The target, a flagellar protein from Alcanivoracaceae or possibly one domain of it: MKISADAVSQALSSVAHSALTPRQRVERVLNEVLTEERQTAVPEDLLPPVQQVNGVLRAYGVEFELSEHSGRTIIRLVDRESGEVIREIPPEELITLSERLEQIRGLLIRLTA

The starting binder, a nanobody of 119 residues: QVQLVESGGGLVQAGGTLKLSCAASGSISSIYRMAWYRQAPGKQRELVASINSLGDTDYADSVKGRFTISKDNAENTLYLRMNSLKPEDTAVYYCKAIEAYIGGAVHYWGQGTQVTVSS

The site spans a helical stretch of the target from L47 to R58, strands carrying E63, E65, R76 and V85, and a loop from R80 to S82. The binder's CDR1 and CDR2 gather around the target's E63 and E65, while CDR3 runs alongside G83 and V85. Numbering is sequential along each chain, with no antibody scheme. All structures and binding outcomes here come from prediction, and none is measured. Each variant is compared with the reference, the best design up to that point.

The first edit is Y32E in CDR1, and predicted affinity is far lower. The tyrosine hydrogen-bonds to the target's E63 and rests against E65, V78 and G83, whereas the variant has no reliable pose. Glutamate probably suffers both from losing the ring and from bringing negative charge to an acidic patch.

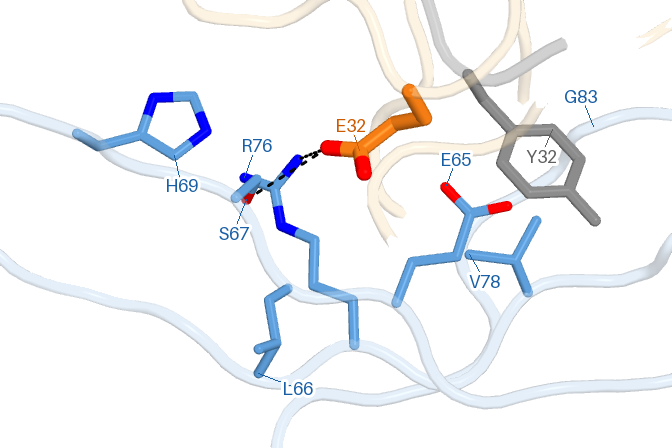
Y32E near the target's E65, V78 and G83, with the old side chain in gray, the new one in orange and target residues in blue. The close-ups each come from a single predicted structure, whose polar contacts are dashed; the text goes by what most predictions agree on, which may be fewer bonds.

Pairing D58Y with Y101F scores far below the reference. The binder's D58 forms a salt bridge with the target's R80, and Y101 bonds backbone to backbone with V85. Tyrosine cannot replace that charge pair, but the variant's placement is uncertain and neither edit can be blamed alone.

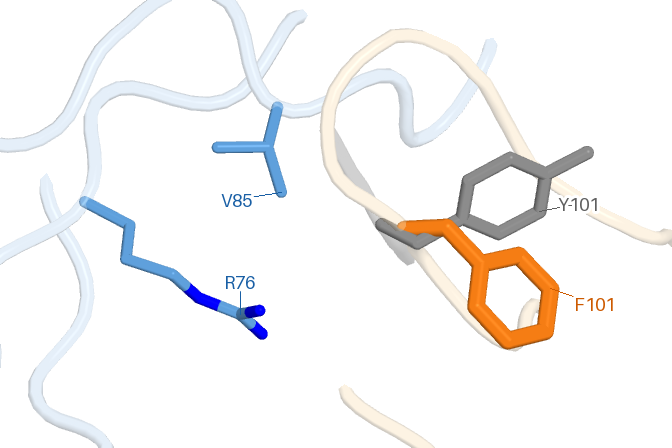
Y101F, laid onto the earlier design's pose, with the target's R76 and V85.

N52K with H107L is expected to reduce affinity sharply. In the reference, N52 hydrogen-bonds to the target's E63, and H107 to the backbone of S82. Leucine has no polar group for that job, and lysine may be a poor fit near the target's R58 and R80. No dependable pose emerges to check either idea.

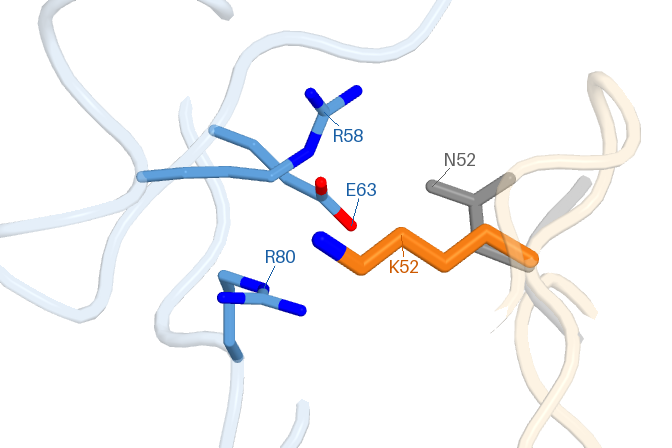
N52K, laid onto the earlier design's pose, among the target's R58, E63 and R80.

With N52D and Y101F, predicted affinity is lower, and the binding mode is again unresolved. Aspartate keeps asparagine's shape but cannot normally donate a hydrogen bond to the target's E63, and may repel it. Phenylalanine removes only a hydroxyl, whose importance remains unknown.

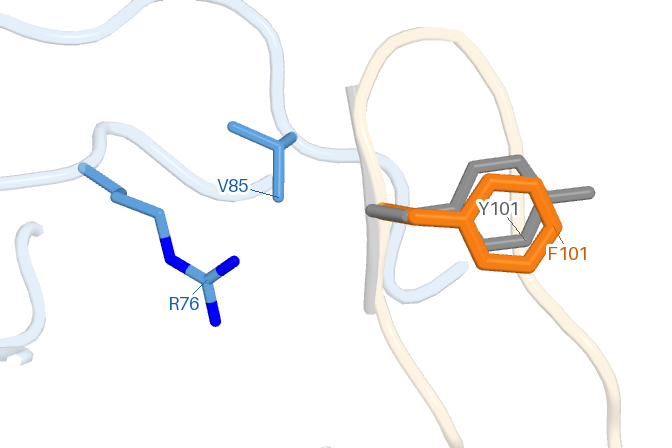
Y101F beside the target's R76 and V85.

A105H, in CDR3, scores well below the reference. The alanine's methyl group sits against the target's G83, and with histidine the model finds no convincing arrangement. Glycine lets a partner come very close, so there may be little room for a ring.

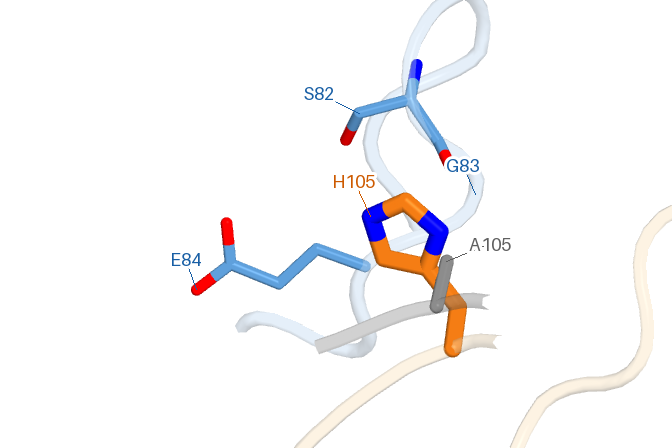
A105H, laid onto the earlier design's pose, with the target's S82, G83 and E84.

Predicted affinity is much lower for I98Q. The isoleucine only grazes the target's E81, S82 and G83, so its contacts do not explain why the variant lacks a trustworthy pose. It may help hold CDR3 in shape.

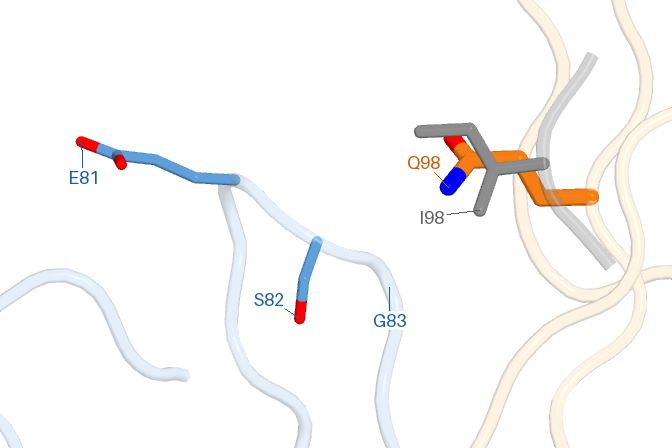
I98Q next to the target's E81, S82 and G83.

A100S is expected to enhance affinity. Alanine merely brushes the target's R76, G83 and V85, while serine hydrogen-bonds to the backbone of G83 and uses its own backbone to engage R76. A hydroxyl seems to satisfy a nearby polar group at little cost in space. This variant becomes the reference.

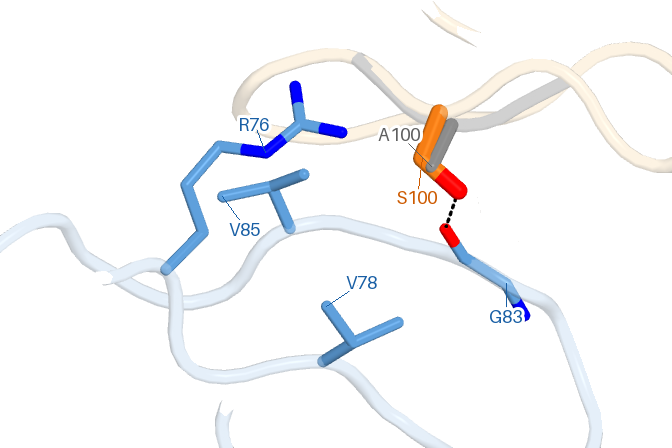
A100S among the target's R76, V78, G83 and V85.

Adding I31F and R33K scores above that reference. Position 31 has no lasting contact with the target as either residue. R33, which by now forms a salt bridge with the target's E63, gives way to a lysine that lacks it and still lies near the like-charged R80. The binder's D56 also loses its packing against the target's R58. These contacts do not account for the gain, and both edits are carried forward together.

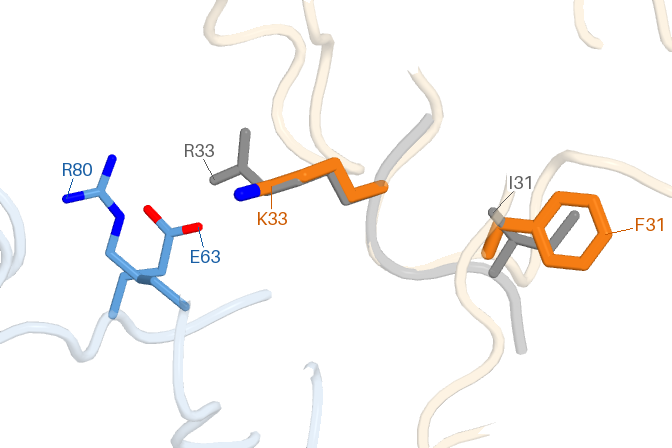
R33K and I31F with the target's E63 and R80.

S53E plus D56Y leaves predicted affinity far lower. Position 53 swaps its hydrogen bond to the target's E65 for one to S67. Position 56 gives up its salt bridge with the target's R58 and leans on L47, which the binder's L54 no longer contacts. The new interactions appear to be poor substitutes for the polar pairings.

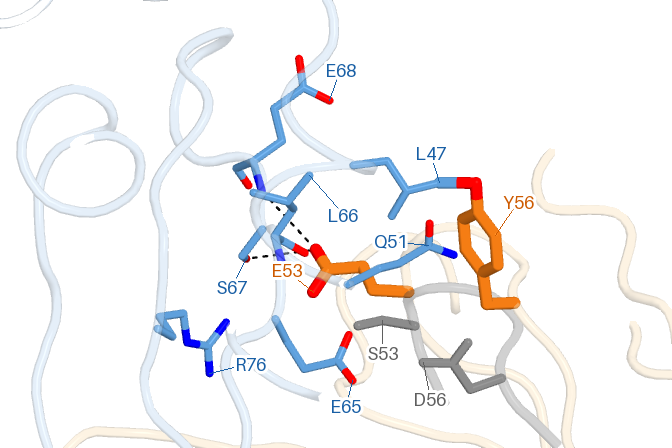
D56Y and S53E near the target's L47, E65 and S67.

The combination of D56E and I98T scores below the reference. Glutamate keeps the salt bridge with the target's R58 and adds packing there, and threonine skims S82 and G83 as isoleucine does. Elsewhere, the binder's L54 loses contact with the target's E65, and I102 with E88. Even conservative-looking edits may shift neighbouring residues.

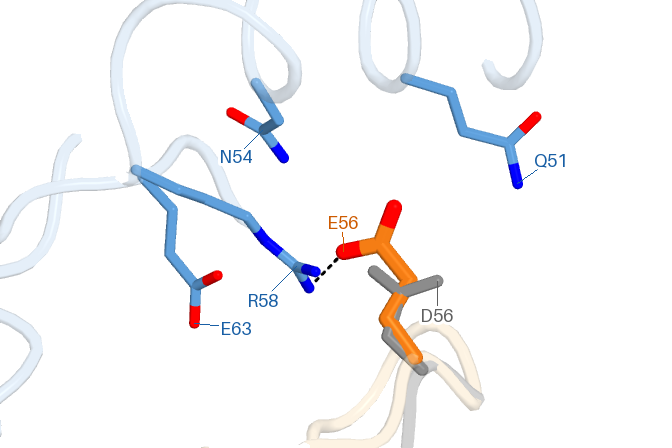
D56E with the target's N54, R58 and E63.

G103Y with A105S is expected to reduce affinity greatly. Serine stays against the target's G83 and gains a hydrogen bond to the backbone of S82. Tyrosine, however, loses glycine's backbone pairing with V85 and only brushes E84, while the binder's L54 leaves the target's E65. The lost pairing is a plausible cause, though the edits are not separated.

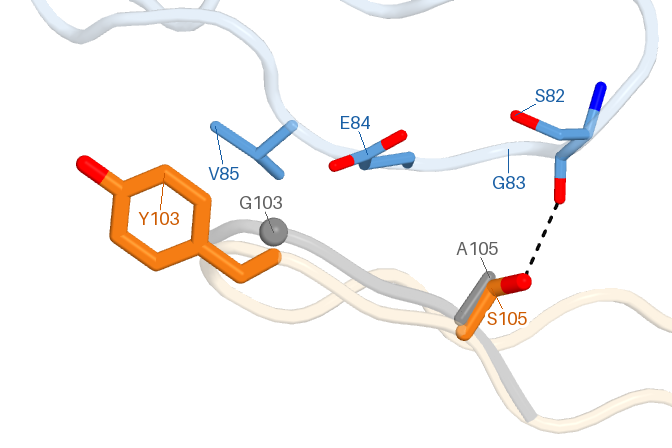
A105S and G103Y along the target's S82 to V85.

For A105K alone, predicted affinity is far lower. Alanine's close fit against the target's G83 gives way to an uncertain pose. Acidic target residues lie nearby, but as with histidine, the larger side chain probably does not fit.

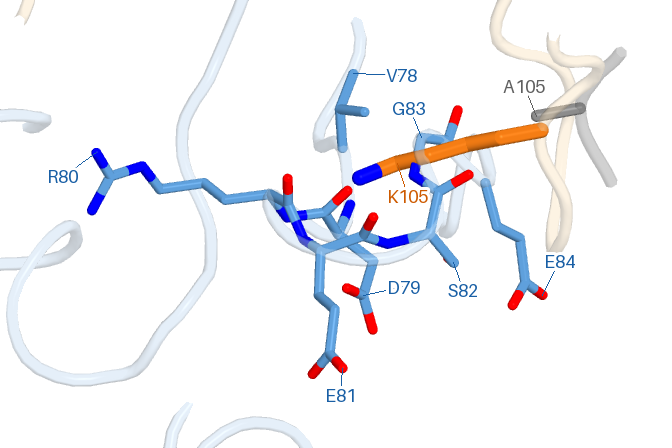
A105K, laid onto the earlier design's pose, beside the target's V78 to E84.

Y32W and Y101E together score far below the reference. Tryptophan keeps tyrosine's contacts and also reaches the target's R80, and glutamate retains the backbone bond to V85. Yet the binder's S53 and L54 both leave the target's E65, while its S29, S30 and S53 pick up E68, H69 and L66, respectively. This suggests a shifted fit in which extra contacts bring no net benefit.

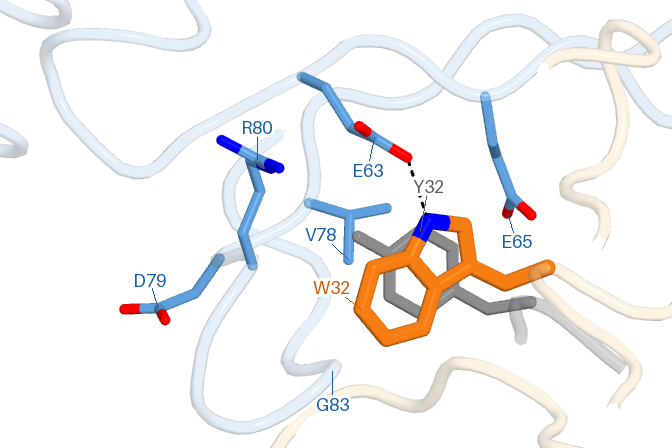
Y32W among the target's E63, E65, V78, R80 and G83.

N52F with H107I is expected to reduce affinity. Phenylalanine lies against the target's R80 in place of asparagine's hydrogen bond to E63, and isoleucine lets go of S82 and finds no steady partner. The binder's Y32 and D56 gain contacts with R80, apparently too little to offset the lost hydrogen bonds.

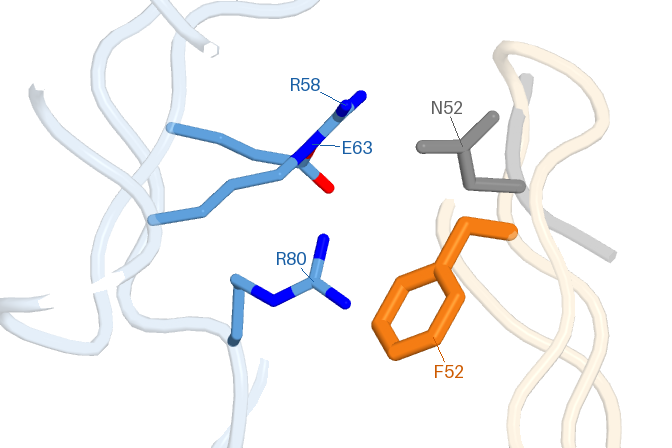
N52F with the target's R58, E63 and R80.

Predicted affinity is much lower with S100L and Y101T. Leucine presses against the target's E65 and R76 without serine's hydrogen bonds, and the backbone at 101 switches from V85 to R76. The binder's S53 and L54 lose E65 as well, and L54 loses L66, so the disturbance seems to reach CDR2.

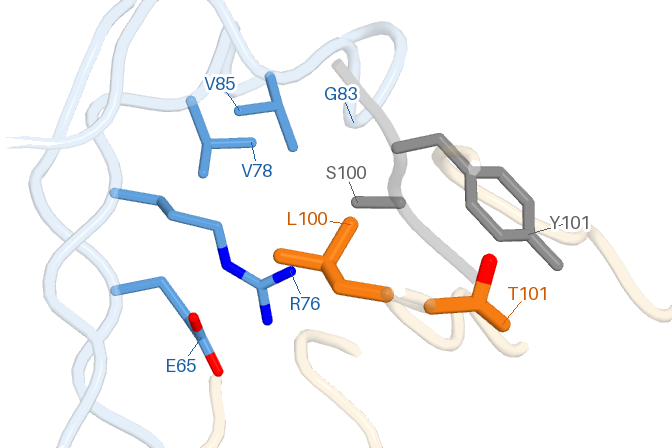
S100L and Y101T near the target's E65, R76, G83 and V85.

L54I with S100T scores far below the reference. Isoleucine keeps the target's L47 and L66 but loses E65. Threonine hydrogen-bonds to E65 and R76 and touches V85, yet drops serine's bond to G83. Meanwhile the binder's S53 loses E65, and Y101 and I102 lose V85. As with leucine, added bulk at 100 may displace CDR3, although neither was tried alone.

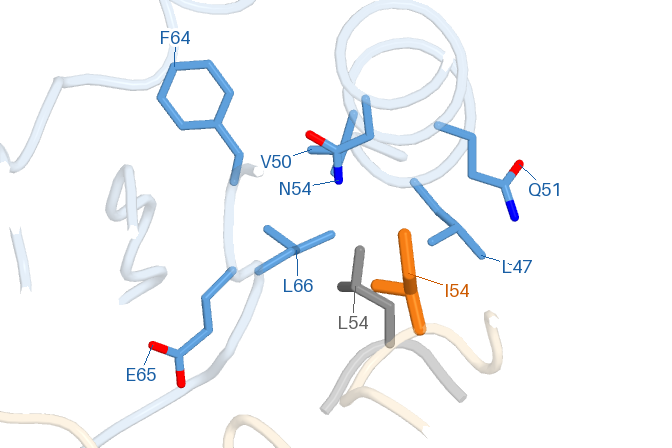
L54I among the target's L47, V50, F64 and L66.

The best design carries I31F, R33K and A100S. It scores far above the starting nanobody, with a moderately confident predicted interface: QVQLVESGGGLVQAGGTLKLSCAASGSISSFYKMAWYRQAPGKQRELVASINSLGDTDYADSVKGRFTISKDNAENTLYLRMNSLKPEDTAVYYCKAIESYIGGAVHYWGQGTQVTVSS

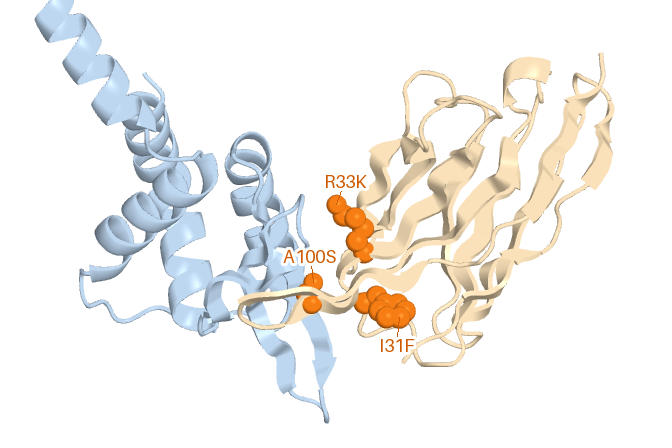
The final complex, with the target in pale blue, the binder in pale orange and the side chains that differ from the start as orange spheres.

Against this target, the predictions favor a binder that meets the acidic E63 and E65 with neutral hydrogen-bond donors: tyrosine at 32, asparagine at 52 and serine at 53. They favor aspartates at the binder's 56 and 58, facing the target's R58 and R80 respectively, and leucine at 54 against L47, E65 and L66. Phenylalanine at 31 and lysine at 33 are supported only as a pair.

In CDR3, the predictions favor backbone pairing with the target's V85 through Y101 and G103, with I102 covering V85, R87 and E88. The binder's position 100 suits a small polar serine, 105 a compact alanine, 107 a histidine that reaches the target's S82, and 98 an isoleucine despite its slight contact. Many of these preferences rest on paired edits. The clearest things to avoid are an acid at 32, glutamine at 98 and bulk at 105, and new contacts deserve caution whenever they cost the hold on the target's E65 or V85.